# A helical minibinder against the toxin YhaV

A helix on the target presents a methionine, its flexible, sulfur-bearing side chain next to a phenylalanine. The pair belongs to a largely hydrophobic site, edged with lysines and acidic residues, on a YhaV family toxin from a type II toxin-antitoxin system. The binder is a 63-residue miniprotein that lays two helices across this site.

Target sequence: MTNSVTWGKNEEVNGWTLLQDPAFAEGYEGLVATVDGLREKHPDTYQEKATTKMLAAIEKLTKEVIPADPTSSMFDLGNTIGPEHRAWKRVKFLQQFRLFFRYDTKSKIIIYGWMNDEKTKRAYGSKTDAYKVFRKRLASEDPPTDWDDLIERAAPVDQQ

Starting binder sequence: MSKEEKEKKRKRQMENLEDMMELIELLEGLYKIANGENKKIYAPLLKEWKAEFEEAYEKYKKQ

In silico complex, binder last:
């Protein structure tokens, strides 16, 4: 612990504690690193780059839109990725991207679980389709569906 | 800037406008079905996002 850093609490928005699974953090950290590199090399134009815009959209969704009401029926998946995974919610964004999350109203916790990338865009029938890929990941429990396992793995959204 | 570079920049700007509109449409859908308390949370976000879009669109039109 350095004497220059003091941590108070996990990030809270609208009463919700925001956490992320390592499966989500992997993609998010990759985007942040790419944008940081763009900013260093192209400080005047990096904000116009597609990756920077995607990261901005993810920031709006995870820190503003979803925490305003994660229970909205707009996020419901139903049986899309199997009846055993009905607790998962998702937001559709930028046409072919999906961001998946879970919440628990008793604890007021949101956990961001996974999002697809350019190689796993939504494409009906394709084996790289976002829903097929996420279902395979869930079968490998990465992220897990069980809430206790999710909470055990979770870390704060701004841990980076 | 070359002609090809200018065309790529305008294409990216149009794609960004389309992306911003998609996010605004998502937020409008959430606002529409939200209860009164959640409408108060979504309304200022929607106003802010629309203003960002209008600013970007005005710049695009002037180029």
């Amino acid at each position: 612990m350095t004497n220059s850093v003091t941590w108070g609490k996990n990030e809270e928005v609208n009463g919700w504690t925001l956490l992320q699974d390592p499966a989500f953090a992997e993609g998010y950290e990759g985007l942040v690193a790419t944008v940081d590199g763009l900013r260093e090399k192209h400080p005047d134009t990096y904000q116009e780059k597609a990756t920077t815009k995607m990261l901005a959209a993810i920031e709006k969704l995870t820190k503003e839109v979803i925490p305003a009401d994660p229970t909205s029926s707009m996020f419901d998946l139903g049986n899309t990725i199997g009846p055993e995974h009905r607790a998962w919610k998702r937001v559709k964004f930028l046409q072919q991207f999906r961001l998946f999350f879970r919440y628990d109203t008793k604890s007021k916790i949101i956990i961001y679980g996974w999002m697809n990338d350019e190689k796993t865009k939504r494409a009906y029938g394709s084996k790289t389709d976002a829903y097929k890929v996420f279902r395979k990941r869930l079968a490998s429990e990465d992220p897990p569906t069980d809430w206790d396992d999710l909470i055990e793995r979770a870390a704060p959204v701004d841990q980076q | 800037m070359s002609k090809e570079e200018k065309e790529k920049k305008r294409k990216r700007q149009m794609e960004n406008l389309e992306d911003m509109m998609e996010l605004i449409e998502l937020l409008e859908g959430l606002y529409k079905i939200a209860n009164g308390e959640n409408k108060k949370i979504y309304a200022p976000l929607l106003k802010e996002w629309k203003a960002e879009f209008e600013e970007a669109y005005e710049k695009y039109k002037k180029q």

All structures and binding outcomes here are computed predictions, and none comes from an experiment. Each design modifies the running best, which at the outset is the starting binder.

## The L94 loop and the interface margins

The first design makes the changes E22H/E52Y. On binder helix 1, E22 rests against target L94 and Q95 and hydrogen-bonds to their backbone, while on helix 2, E52 forms a salt bridge with target K60. The pair is predicted to diminish binding sharply. The binder can no longer be placed reliably, so there are no new contacts to read. Losing a carboxylate anchor from each helix is a plausible cause, though the two effects cannot be separated.

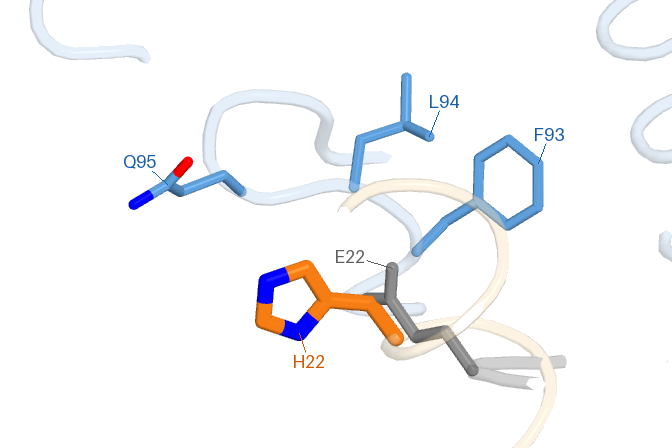
Binder change E22H beside target F93, L94 and Q95, with the old side chain gray, the new one orange and target residues blue. Dashes in these pictures mark polar contacts in a single prediction; some don't hold up in repeat predictions, and the text doesn't count them.

Q13L/E18R alters two helix 1 residues, neither in lasting contact with the target. This design is predicted to bind better and becomes the running best. L13 and R18 make no lasting contact either, so the contacts do not explain the gain.

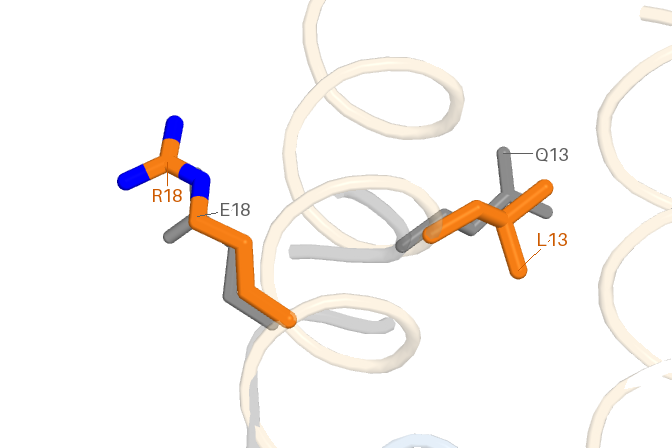
Binder changes Q13L and E18R, with no target residue near enough to draw.

I41S replaces a helix 2 isoleucine that lies against target A68. The predicted effect is positive, and the change is carried forward. Serine still touches A68, while on the other helix binder L13 now meets target E48 and binder R12 comes near the like-charged target K49. Position 41 may be exposed enough to suit a polar side chain, although the adjustment along helix 1 could also contribute.

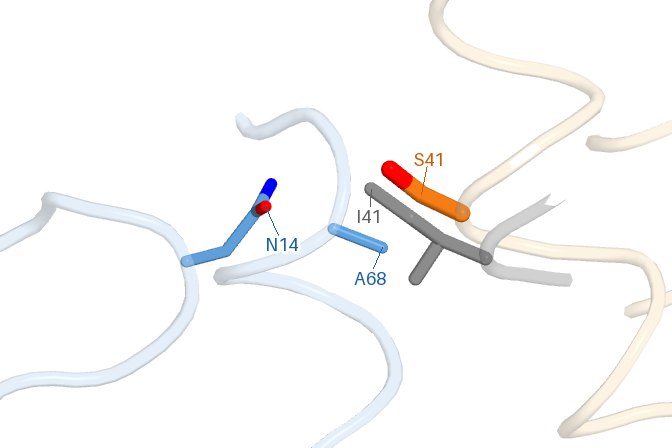
Binder change I41S with target N14 and A68.

## Helix 2 and the surface from K60 to D69

E22S/N38H/L45K/E48H reaches across both binder helices. E22 holds the backbone of target L94 and Q95, N38 hydrogen-bonds to target D69, L45 leans on target E64, and the binder's own E48 sits close to that same acid. The design is far inferior by the score, and no dependable binding arrangement emerges. Serine is probably too short to reproduce the bonds of E22, but any of these changes could share the blame.

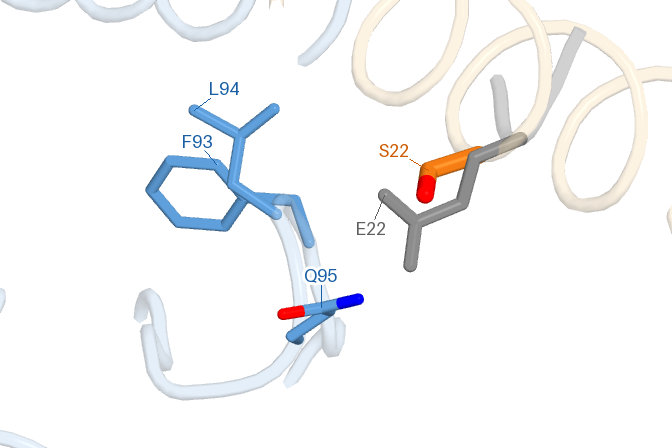
Binder change E22S with target F93, L94 and Q95.

L45N changes only the leucine lying against target E64. It is predicted to be deleterious. Asparagine still touches E64, but the binder shifts and its L13 loses contact with target E48. The likely lesson is that a glutamate offers a hydrocarbon stem as well as a charge, and leucine covers that stem better than a small amide can.

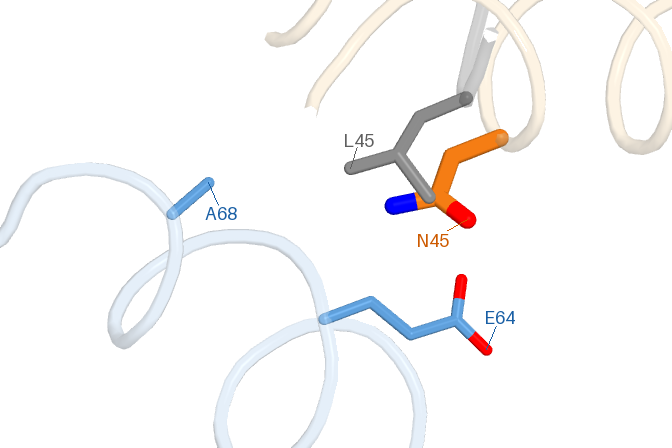
Binder change L45N with target E64 and A68.

L45D/E52K replaces the same leucine along with the binder's salt-bridge partner for target K60. Predicted binding is much worse, and the binder's position on the target becomes uncertain. Electrostatics offers a reasonable inference: in the previous arrangement, D45 would face acidic E64 and K52 would face basic K60, turning favorable contacts into repulsions.

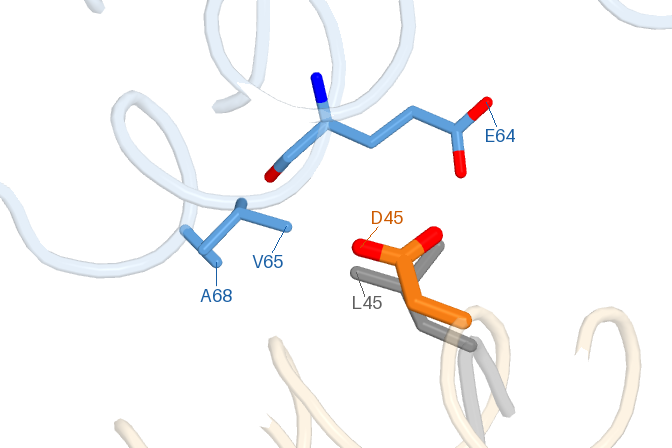
Binder change L45D, laid onto the earlier design's pose, with target E64, V65 and A68.

## Helix 1 from M74 to A57

I33K changes a binder isoleucine that rests on the target's methionine, M74. The predicted effect is negative. Lysine keeps that contact and adds a hydrogen bond to target S73. Binder S41 also gains one to target N14, while binder L13 parts from target E48. Surface hydrogen bonds must compete with water, so they may not repay the loss of a branched hydrophobic partner for M74.

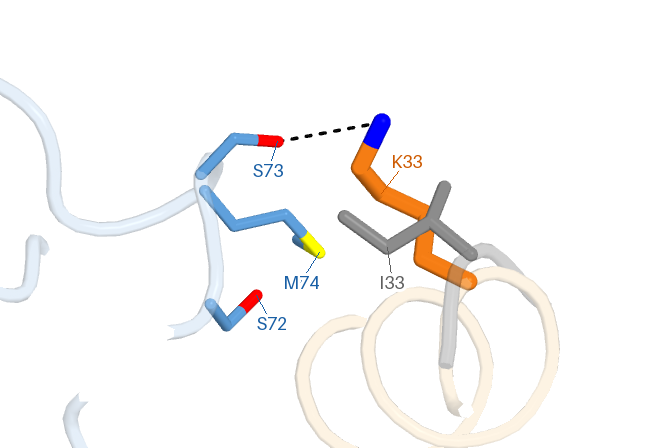
Binder change I33K with target S72, S73 and M74.

One helical turn away, L30H replaces the leucine that touches both target M74 and F75. This design is predicted to bind worse. Histidine retains both neighbors and hydrogen-bonds to target S72, but placing its polar ring against a nonpolar patch probably costs more than the bond returns.

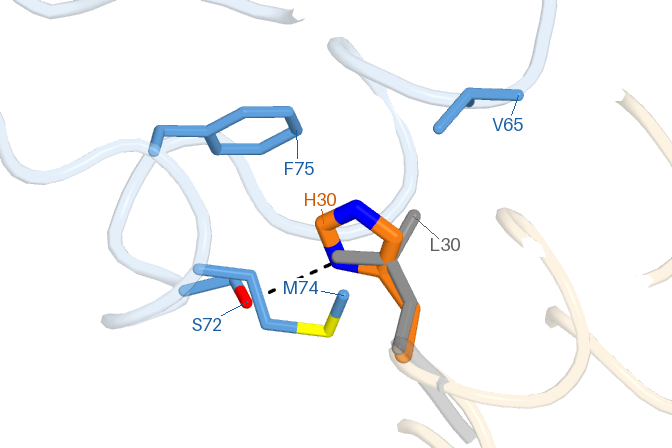
Binder change L30H with target V65, S72, M74 and F75.

D19I/E52I exchanges two binder acids for isoleucine: D19, which lies against target L94, and E52, which pairs with target K60. The combination is predicted to be strongly deleterious. The binder docks differently, with I19 on target E64 and V65 and I52 on target M74. The acids may help specify one orientation, whereas extra hydrophobic surface allows others.

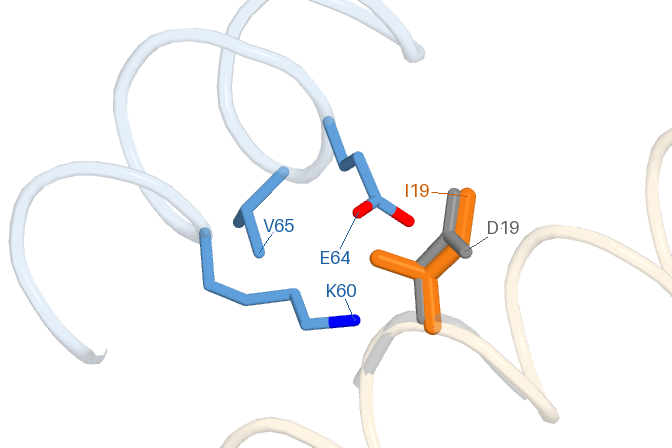
Binder change D19I, with the old binder laid onto the new pose, beside target K60, E64 and V65.

K9R/L23F alters binder K9, which only grazes target E48, and L23, which sits on target A57. The design is inferior by the score. R9 does form a salt bridge with target E48, and F23 extends its reach to target L61 and F93. Binder L27 gains contact with target V65, and binder Y42 bonds to the backbone of V65 and D69. However, binder W49 loses its hold on target E64 and V65, and L13 leaves target E48. The larger ring may disturb neighboring packing, though neither change is tested alone.

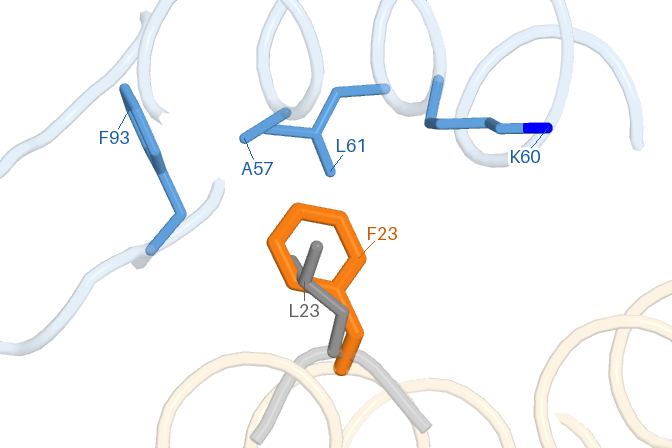
Binder change L23F with target A57, K60, L61 and F93.

## The loops at L94, N14 and K49

E22L/L45N removes the carboxylate bonded to the backbone of target L94 and Q95, together with the leucine on target E64. It is predicted to diminish binding greatly, leaving no trustworthy placement of the binder. L45N alone is less damaging on the same running best, so E22L appears to add to the loss, presumably because a leucine side chain cannot accept hydrogen bonds.

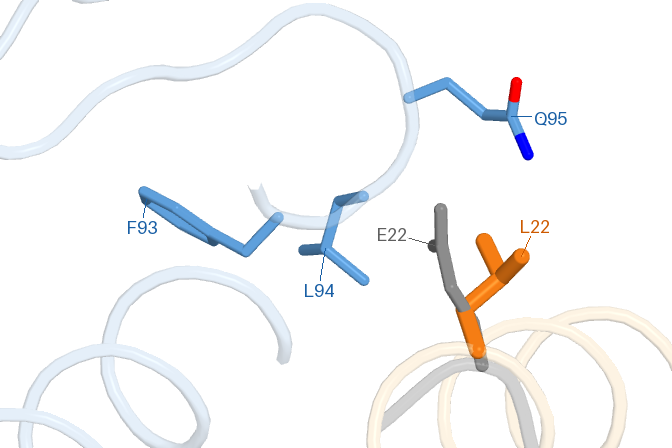
Binder change E22L, laid onto the earlier design's pose, with target F93, L94 and Q95.

S41R revisits the binder serine beside target A68. The change is predicted to boost binding and joins the running best. Arginine keeps the A68 contact and also reaches target N14, while neighboring binder Y42 settles against target V65 and hydrogen-bonds to its backbone. Serine outperforms isoleucine here and arginine outperforms serine, which suggests that the position prefers a polar tip and gains further from a long stem that can pack.

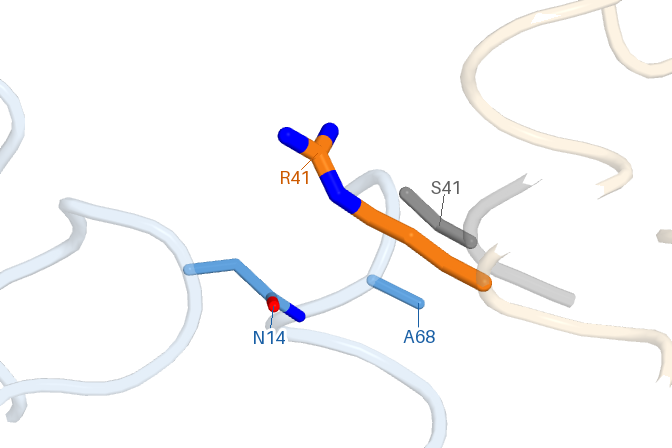
Binder change S41R with target N14 and A68.

R12E/N16G/M20Q/N38S changes three helix 1 residues and one on helix 2. Binder R12 lies near the like charge of target K49, N16 rests on target K53, M20 has no consistent partner, and N38 hydrogen-bonds to target D69. The design is superior by the score, and all four changes are kept.

E12 now forms a salt bridge with target K49, and its backbone hydrogen-bonds to target K53, although it also lies near acidic target E48. G16 only brushes K53, Q20 remains without a partner, and S38 preserves the bond to D69. Binder K8 also comes close to target K49. Turning repulsion into attraction at position 12 is an appealing explanation, but no design isolates it.

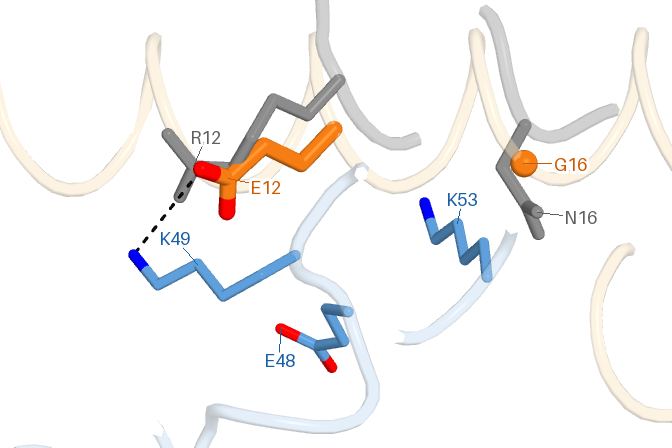
Binder changes R12E and N16G with target E48, K49 and K53.

## The length of helix 1

K8D/E22Y/L26I/L30A runs along the contact face of helix 1. Binder K8 is near target K49, E22 bonds to the backbone of target L94 and Q95, L26 lies on target V91, and L30 covers target M74 and F75. The predicted effect is negative. D8 has no stable contact, and Y22 touches the loop without the hydrogen bonds. I26 meets target F93 instead of V91, A30 reaches only M74, and binder L23 picks up target L61. Lost backbone bonds and thinner hydrophobic coverage could both contribute.

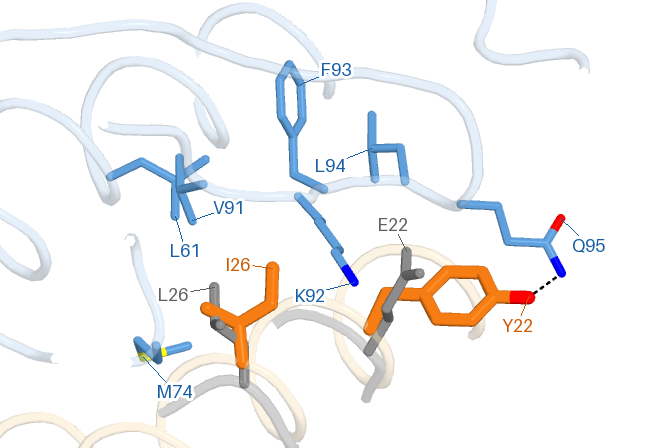
Binder changes E22Y and L26I with target L61, M74, V91, K92, F93, L94 and Q95.

K8T changes only the binder lysine near target K49. It is predicted to be neutral, so the running best keeps K8. Threonine makes no persistent contact. Two flexible, solvated lysines can probably avoid each other, leaving little repulsion to relieve.

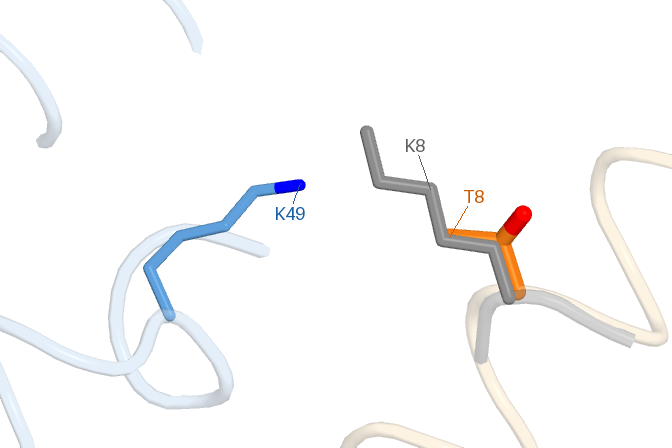
Binder change K8T with target K49.

G29F/L30Y puts aromatic rings in place of binder G29, which scarcely reaches target M74, and L30, which contacts M74 and F75. This design is predicted to bind far worse. F29 lies on M74, and Y30 touches target V65 as well as M74 and F75. Further along, binder L23 gains target L94, but L26 loses target V91 and E22 no longer rests against target Q95. The added bulk may lever helix 1 out of its fit with the target's strand and loop.

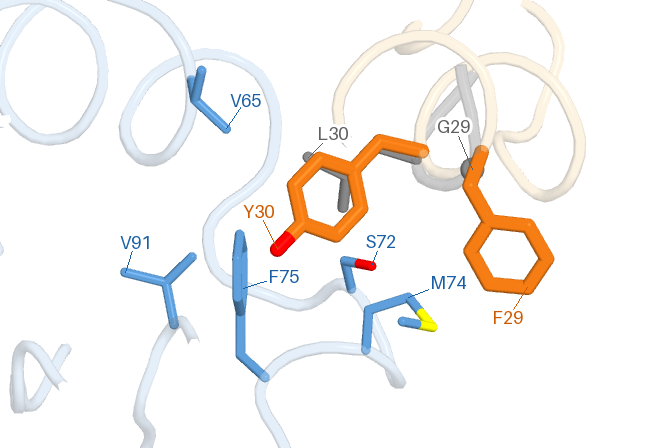
Binder changes G29F and L30Y with target V65, S72, M74, F75 and V91.

## The whole interface

The best design overall carries R12E/Q13L/N16G/E18R/M20Q/N38S/I41R relative to the start. It is predicted to bind far better than the starting binder, and its interface is modelled with confidence.

Final binder sequence: MSKEEKEKKRKELMEGLRDQMELIELLEGLYKIANGESKKRYAPLLKEWKAEFEEAYEKYKKQ

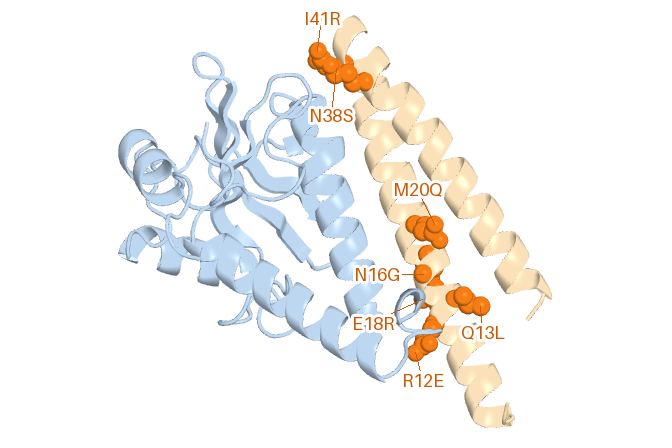
The whole final complex, with the target pale blue, the binder pale orange and side chains that differ from the start shown as orange spheres.

The predictions favor keeping the center of this interface and tuning its margins. On binder helix 1, that means medium-sized aliphatic side chains: L23 on target A57, L26 on V91, L30 on M74 and F75, and I33 on M74. On helix 2, it means L45 against target E64. Single changes support this at positions 30, 33 and 45, while the evidence at 23 and 26 comes from combinations. Binder Y42 and W49 supply aromatic packing around target V65 but are never varied.

The predictions also favor glutamate at binder position 22, for the backbone of target L94 and Q95, and at 52, for target K60. Every design that replaces either fares worse, although always alongside other changes. At the margins, the favored choices are arginine at 41 and, less certainly, an acid at 12 facing target K49 and a small hydrogen-bonding residue at 38 facing target D69.

They disfavor polar replacements at binder positions 30, 33 and 45, paired aromatic bulk beside target M74, and an acid at 45 combined with a base at 52. Extra contacts are a poor guide on this target, since several designs add hydrogen bonds or packing and are still predicted to bind worse.